# Tuning a nanobody against a Sphingomonas winged helix-turn-helix protein

A tryptophan, set in a helix just before a long loop, is the landmark of this site on a winged helix-turn-helix domain-containing protein from Sphingomonas. The binder is a nanobody of 122 residues. Every complex described here is a model, and every binding outcome is computed rather than measured.

Target sequence: MTLGDLRIDPVERRVEREGRAIALLPREYALLLHLARSAGRSIAREELLAAVWGLRFDPGTNVVEVHVSRLRAKLDRGFAAPMLVTDKGRGYRLIARADPQP

Starting nanobody: QVQLQESGGGLVQPGGSLTLSCAASGYTDGIEATGWFRQAPGKENEGVAAIQRYSGKTTYADSVKGRFTISRDNAKDTVYLRMNSLKPEDTAIYYCASIALYSYSDDDDVYWGQGTQVTVSS

Backbone model:
Amino acid sequence: MTLGDLRIDPVERRVEREGRAIALLPREYALLLHLARSAGRSIAREELLAAVWGLRFDPGTNVVEVHVSRLRAKLDRGFAAPMLVTDKGRGYRLIARADPQP
Amino acid sequence: QVQLQESGGGLVQPGGSLTLSCAASGYTDGIEATGWFRQAPGKENEGVAAIQRYSGKTTYADSVKGRFTISRDNAKDTVYLRMNSLKPEDTAIYYCASIALYSYSDDDDVYWGQGTQVTVSS
């Protein structure tokens, strides 16, 4: 699957941005994949707990925030535009940037 | 890096009581919260109760408030669920789960036990 500069290979579980490989741990990859399937939509913390960790009950910890922070660091470090954004009070969103059409 | 073992399940009559235990082993210093979850046949997994390690704050599902009590023995790395006034609708496989965060560690995750059956029947 392709989202702007980001390429995700679900067979090999490989991630590239602008042709550079991005090494993700399994939980970080699952987090990215869920966000990418809903690209452009703000995903609530509660949805991520359920979809990525199977937790349909808020444990009152920072498990989502820690994994988002690690994913953001790996995904956006060394690139001009961030792709993983925080919508304060709403959740997290994966965005794509494409060149404007003429 | 955390292993969880549930125990204390069984068959009990309506109105009876059981206490479930969730013993943690491995690198348990990173555990920040532990919760109990249950899944009845044909239903989604649902949260039952949770306790935060450091604050001791507890939360409960509305369906179990006043009947169930979660507690933690930090010295044994063990979390308990005391279930009183059990009803047939409490019948499920009960799982414990712990959230372990080691601050920038590859082992930060949610760790699940294998489950223990609770059956409430005449």

Numbering runs sequentially along each chain, without an antibody scheme. The target's tryptophan is Trp53, and its loop runs from Leu55 to Asn62. Helices also supply Arg27, Val63, Val66, His67 and Arg70. Each step mutates the nanobody and is compared with the parent sequence, the best design so far.

## Step 1: Positions 101, 105 and 106

Is it harmful or helpful to put isoleucine in place of Leu101, aspartate in place of Ser105 and tyrosine in place of Asp106?

Prediction: Neither, apparently, so the parent sequence stays.

In CDR3, residue 101 keeps the target's Val63 and trades Asn62 for Val66. Residue 105 gives up a backbone hydrogen bond to Arg70 and takes over the Leu25 contact from residue 106. The binder's Tyr102 gains a backbone bond to Arg70, while Asp108 loses its salt bridge there. These exchanges may cancel out.

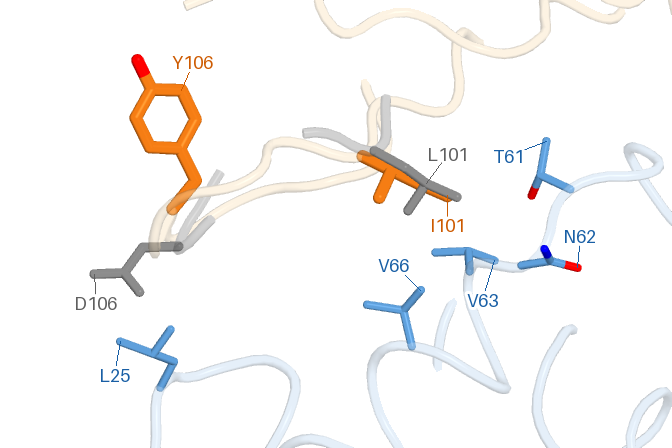
Isoleucine at 101 and tyrosine at 106 with target Leu25, Asn62, Val63 and Val66; old side chains are gray, new ones orange and target residues blue. Each close-up shows one of several predicted models, with close polar atoms joined by dashes; only those that persist from model to model count as bonds in the text.

## Step 2: Position 109

Is tryptophan in place of Asp109 a gain or a loss for binding?

Prediction: Seemingly a loss, and it is dropped.

This CDR3 aspartate forms a salt bridge with the target's Arg27 and a hydrogen bond to Trp53. The variant has no reliable modelled position on the target. A bulky, neutral ring probably suits this charged spot poorly.

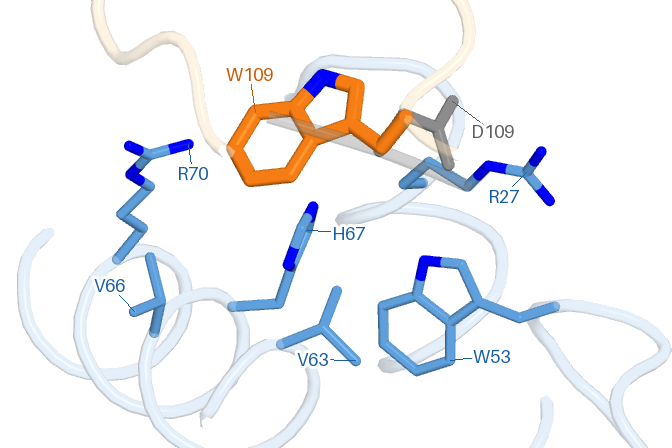
Tryptophan at 109 with target Arg27, Trp53 and His67.

## Step 3: Position 103

Does tryptophan in place of Ser103 leave binding intact?

Prediction: No, it impairs binding.

The CDR3 serine only grazes the target's Arg70, and the variant cannot be placed with confidence. So slight a contact explains little, though a large ring might disturb the loop's shape. Serine stays.

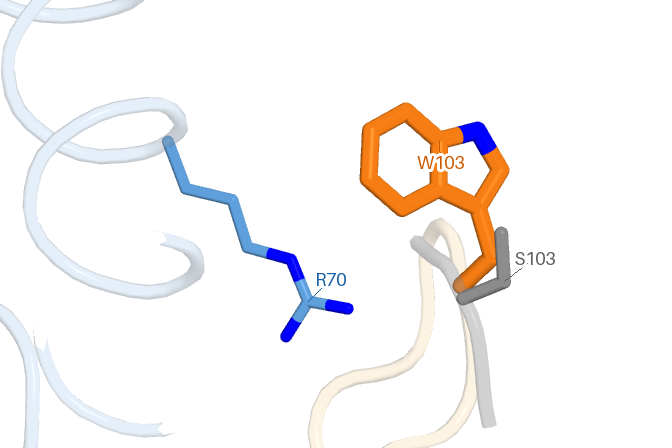
Tryptophan at 103, overlaid on the parent's pose, with target Arg70.

## Step 4: Positions 105, 109 and 110

How do phenylalanine in place of Ser105, glutamate in place of Asp109 and threonine in place of Val110 alter recognition of the target?

Prediction: Recognition worsens, and none is kept.

The original CDR3 residues bond to the target's Arg70, pair with Arg27 and nestle against Trp53 and Leu55, respectively. The variant's pose is uncertain. Glutamate lengthens the acid and threonine makes a greasy contact more polar, but no single mutation can be blamed.

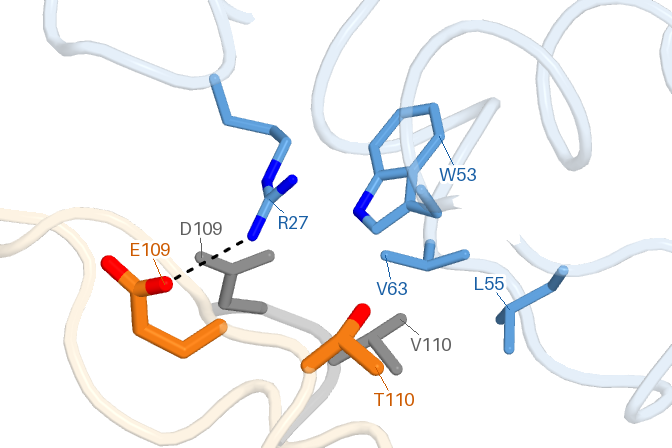
Glutamate at 109 and threonine at 110 with target Arg27, Trp53 and Leu55.

## Step 5: Position 107

Does leucine in place of Asp107 enhance binding?

Prediction: Yes, it enhances binding, and the variant becomes the parent sequence.

Neither side chain holds a lasting contact with the target. The binder's Tyr102 gains a backbone hydrogen bond to the target's Arg70, but that also appears in step 1 without benefit. Removing a charge from a run of aspartates may help CDR3 settle, although the contacts do not establish this.

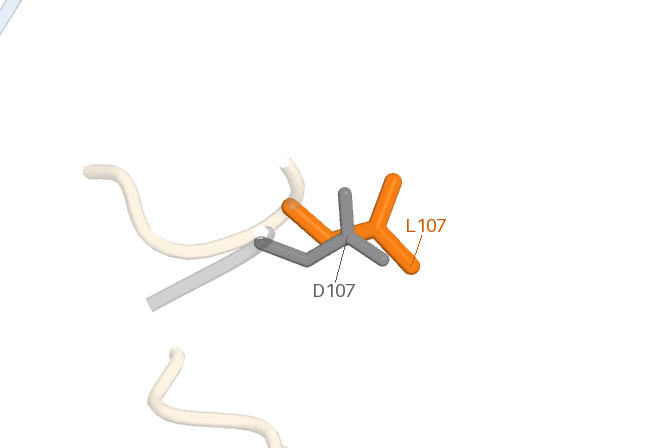
Leucine at 107, with no target residue near enough to draw.

## Step 6: Position 101

What is the binding outcome of isoleucine in place of Leu101, this time alone?

Prediction: Essentially unchanged binding, so leucine stays.

Leucine here rests on the target's Val63, and isoleucine adds Asn62 and Val66. The binder's Ala33 gains contact with Pro59 and Asp109 with Trp53, but the Asp108 salt bridge to Arg70 goes. Either branched hydrocarbon seems to suit this nonpolar surface.

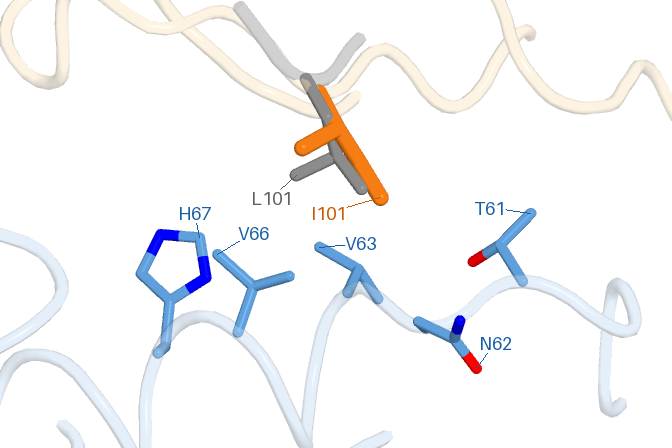
Isoleucine at 101 with target Asn62, Val63 and Val66.

## Step 7: Position 108

Is asparagine in place of Asp108 harmful or helpful?

Prediction: Harmful, apparently, so aspartate stays.

This CDR3 acid lies against the target's His67 and pairs with Arg70. Asparagine touches Val66 and bonds to His67 through its backbone, but cannot form a salt bridge. The binder's Tyr102 also lets go of Arg70. Since step 6 loses the bridge harmlessly, the cost may come from losing both links together.

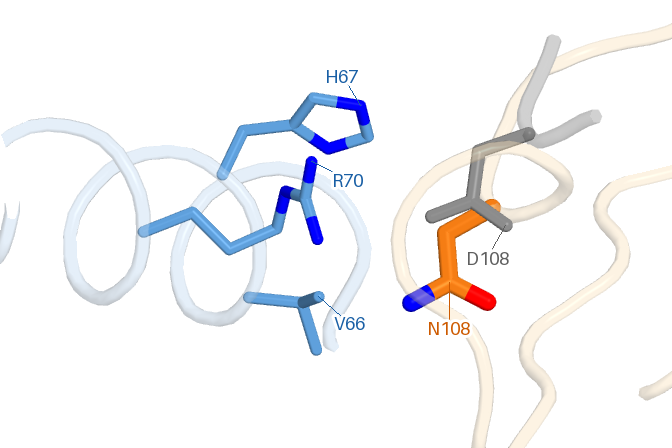
Asparagine at 108 with target Val66, His67 and Arg70.

## Step 8: Positions 59, 105 and 108

Do serine in place of Thr59, aspartate in place of Ser105 and leucine in place of Asp108 amount to a gain or a loss?

Prediction: Seemingly a large loss, and all are dropped.

In the parent sequence, CDR2's Thr59 leans on the target's Phe57, while Ser105 and Asp108 engage Arg70. No dependable complex emerges for the variant. Removing the charge at 108 is a plausible contributor, given step 7, but the effects cannot be separated.

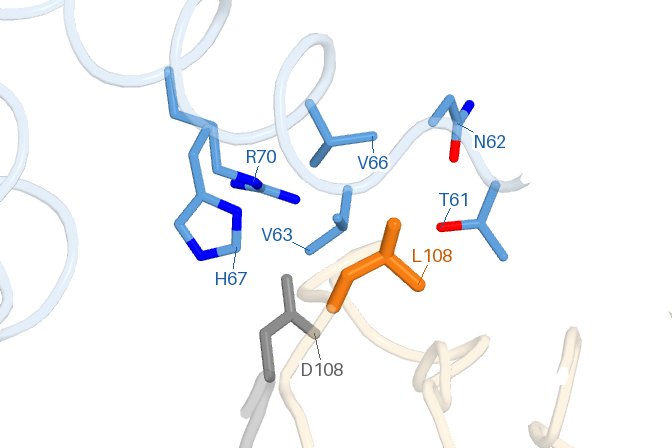
Leucine at 108 with target Val66, His67 and Arg70.

## Step 9: Positions 32, 52 and 105

Do leucine in place of Glu32, serine in place of Gln52 and proline in place of Ser105 leave binding intact?

Prediction: No, they impair binding and are discarded.

Residue 32, in CDR1, still touches the target's Thr61. In CDR2, serine seems too short to keep glutamine's hydrogen bond to the Gly60 backbone. Residue 105 moves from Arg70 to Leu25. The binder's Asp109 gains contacts, but Asp108 loses Arg70 and framework Trp112 loses Leu55, so the cause may be spread out.

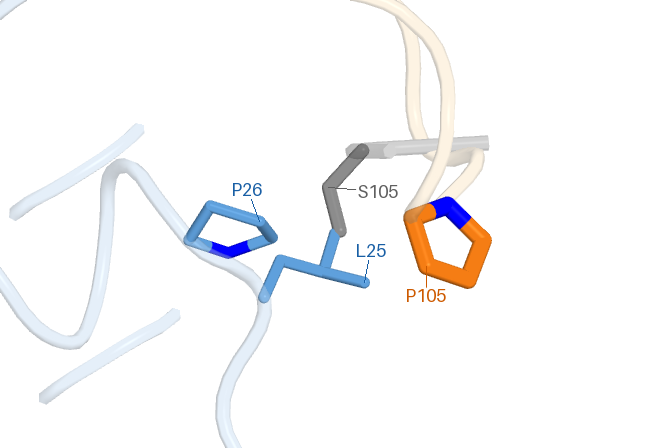
Proline at 105 with target Leu25 and Pro26, the old binder overlaid on the new pose.

## Step 10: Positions 32, 99 and 105

How do glutamine in place of Glu32, tyrosine in place of Ile99 and glutamine in place of Ser105 alter recognition?

Prediction: Recognition worsens sharply, and the parent sequence stays.

CDR3's Ile99 fits among the target's Leu55, Pro59, Thr61 and Val63, while Glu32 touches Thr61 and Ser105 touches Arg70. The variant finds no convincing placement. Tyrosine may overfill the space at 99, though it is not tested alone.

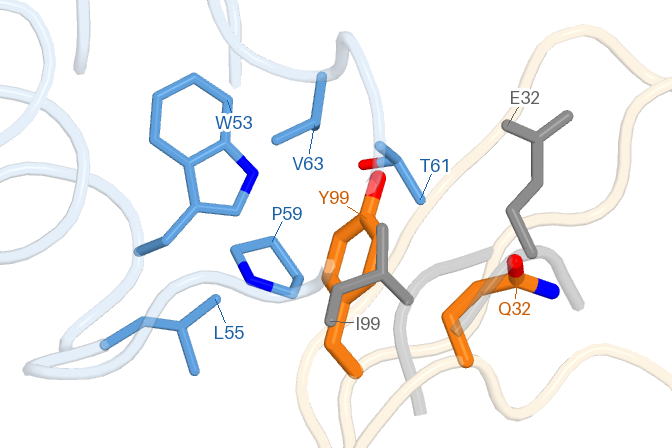
Tyrosine at 99 and glutamine at 32 with target Leu55, Pro59, Thr61 and Val63.

## Step 11: Positions 32, 105 and 109

Do aspartate in place of Glu32, alanine in place of Ser105 and arginine in place of Asp109 enhance binding?

Prediction: No, they reduce it greatly, and none is kept.

The pose is again unresolved. The shorter acid and the alanine alter residues touching the target's Thr61 and Arg70. The likelier culprit is arginine, which puts a positive charge where aspartate pairs with the target's positive Arg27.

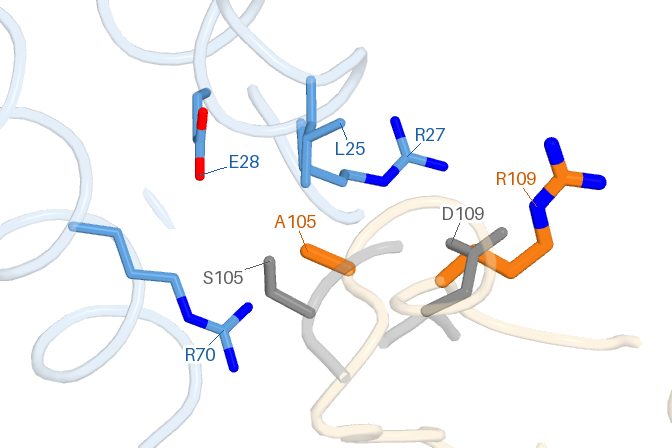
Alanine at 105 and arginine at 109 with target Leu25, Arg27 and Arg70.

## Step 12: Positions 99, 105 and 109

What is the binding outcome of phenylalanine in place of Ile99, glycine in place of Ser105 and glutamate in place of Asp109?

Prediction: Severely impaired binding, so the variant is dropped.

With no trustworthy complex, the explanation is inference. As in step 10, a ring may crowd isoleucine's niche beside the target's Leu55 and Val63. Glycine could loosen the loop near Arg70, and glutamate could overshoot Arg27.

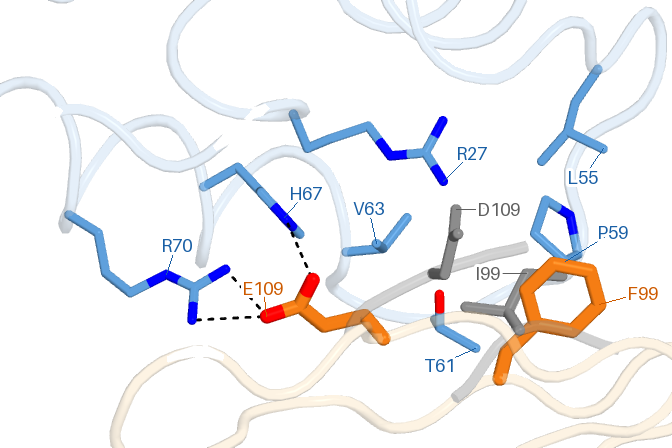
Phenylalanine at 99 and glutamate at 109 with target Arg27, Leu55, Pro59 and Val63.

## Step 13: Position 110

Is glutamine in place of Val110 harmful or helpful?

Prediction: Harmful, apparently, so valine stays.

Valine covers the target's Trp53 and Leu55, whereas glutamine offers a hydrogen bond to the Trp53 backbone. The binder's Asp109 gains hydrogen bonds, but Asp106 leaves Leu25 and Asp108 loses its bridge to Arg70. Polar bonds seem a poor exchange for hydrophobic packing here, consistent with step 4.

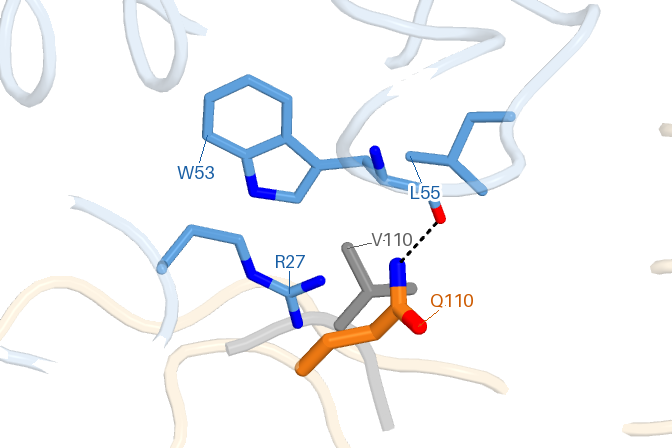
Glutamine at 110 with target Arg27, Trp53 and Leu55.

## Step 14: Position 33

Is arginine in place of Ala33 a gain or a loss for binding?

Prediction: Seemingly a heavy loss, and it is discarded.

This CDR1 alanine just brushes the target's Pro59 and Thr61, and the variant yields no settled pose. A light contact need not mean spare room: the loop probably passes too close for a long, charged side chain.

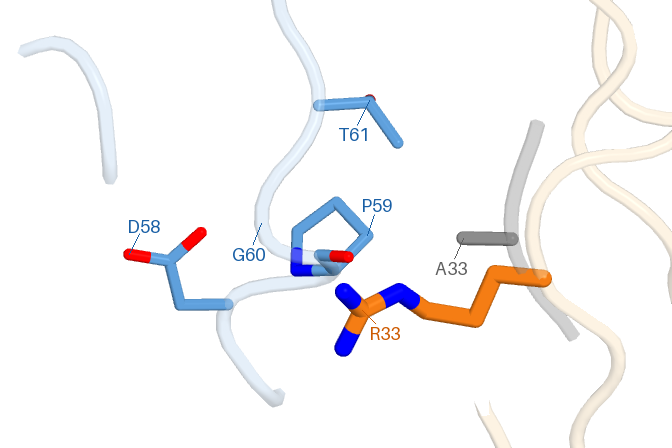
Arginine at 33 with target Asp58, Pro59, Gly60 and Thr61.

## Step 15: Position 59

Does arginine in place of Thr59 leave binding intact?

Prediction: Yes, and it improves it greatly, making this the parent sequence.

Threonine touches only the target's Phe57. Arginine keeps that contact, extends along Asp58 and hydrogen-bonds to its backbone, while the binder's Ala50 gains Pro59. Length and a positive charge beside an acidic residue probably account for the benefit.

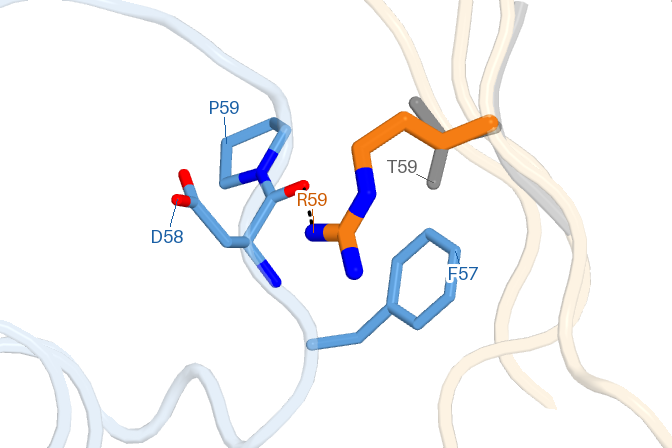
Arginine at 59 with target Phe57, Asp58 and Pro59.

## Step 16: Positions 50, 52 and 102

How do glycine in place of Ala50, lysine in place of Gln52 and phenylalanine in place of Tyr102 alter recognition?

Prediction: Recognition improves, and all three are carried forward.

Glycine lightens CDR2's contact with the target's Phe57 and Pro59, and the binder's Arg59 slips off Phe57. Lysine keeps the hydrogen bond to the Gly60 backbone and packs there, while phenylalanine preserves the backbone bond to Arg70. The binder's Glu32 gains hydrogen bonds to Thr61 and the Asn62 backbone, and Ala33 meets Gly60. The target loop may seat more closely, but the credit belongs to the set.

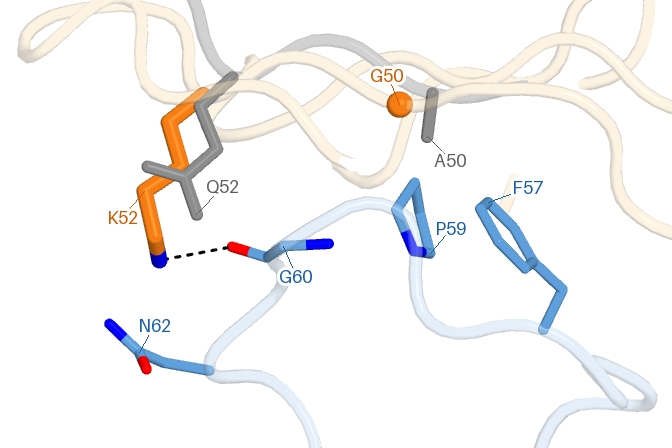
Lysine at 52 and glycine at 50 with target Phe57, Pro59, Gly60 and Asn62.

## Step 17: Position 103

Does proline in place of Ser103 enhance binding?

Prediction: No, it reduces binding, so serine stays.

Neither residue stays in touch with the target, so the contacts offer no explanation. Together with step 3, this suggests that CDR3's shape may depend on a small, flexible residue here.

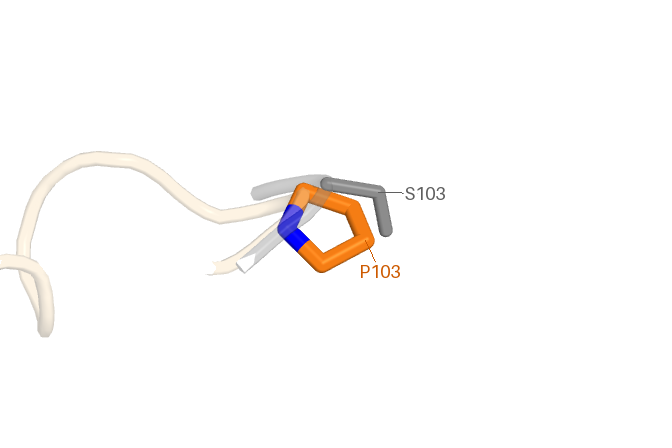
Proline at 103, with no target residue close enough to show.

## Step 18: Positions 34, 50 and 109

What is the binding outcome of arginine in place of Thr34, tyrosine in place of Gly50 and serine in place of Asp109?

Prediction: Greatly impaired binding, and none is kept.

Residue 34, in CDR1, loses its faint contact with the target's Pro59. Tyrosine spreads over Phe57, Asp58 and Pro59, but the binder's Glu32 loses its hydrogen bonds and Ala33 leaves Gly60, as though the ring props the loop away. Serine bonds to Trp53 and gives up the Arg27 salt bridge, which Asp108 takes over. The individual costs are unknown.

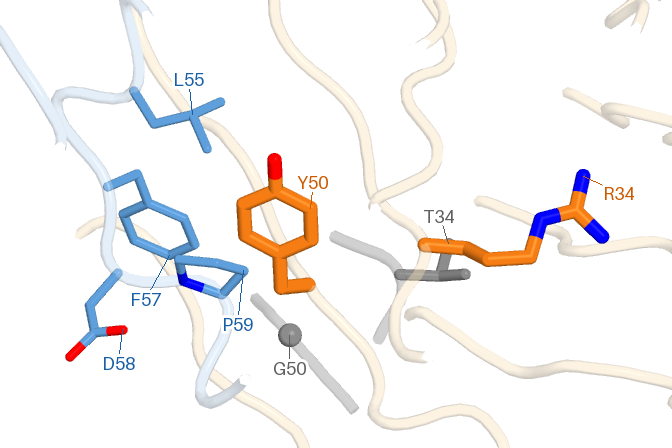
Tyrosine at 50 and arginine at 34 with target Phe57, Asp58 and Pro59.

## The resulting design

The best design is that of step 16, which carries Gly50, Lys52, Arg59, Phe102 and Leu107. It is predicted to bind far better than the start, and its interface is modelled with confidence.

Final nanobody: QVQLQESGGGLVQPGGSLTLSCAASGYTDGIEATGWFRQAPGKENEGVAGIKRYSGKTRYADSVKGRFTISRDNAKDTVYLRMNSLKPEDTAIYYCASIALFSYSDLDDVYWGQGTQVTVSS

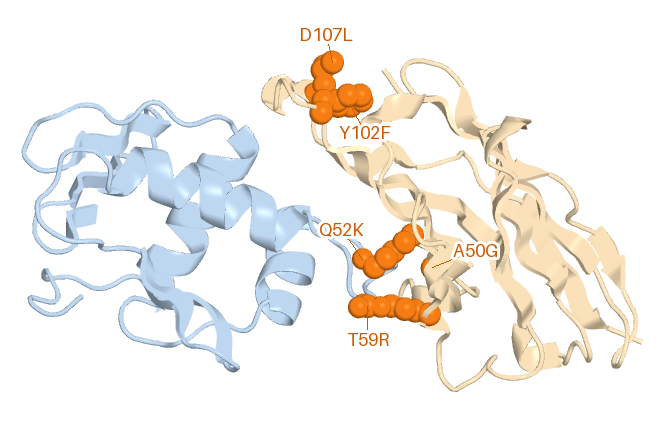
The whole final complex, with the target pale blue, the binder pale orange and side chains that differ from the start as orange spheres.

## What this target wants

The predictions favor a hydrophobic centre. The binder's Ile99 and Val110, with framework Phe37 and Trp112, surround the target's Leu55 and nearby residues. Leucine or isoleucine at 101 covers Val63.

Around it, they favor matched charges. In the final model, the binder's Asp108 pairs with the target's Arg70, Asp109 with Arg27, Glu44 with Arg56, and Arg59 with Asp58. Arginine at 59 gives the largest predicted gain.

Along the target's loop, they favor small residues at binder positions 33 and 50, with longer hydrogen-bonding side chains at 32 and 52. Away from direct contact, they prefer Leu107 and Ser103.

They disfavor bulk at 33, glutamine at 110, loss of the charge at 108 or 109, and tryptophan or proline at 103. Aromatic rings at 50 and 99 also look unpromising, though they appear only alongside other mutations.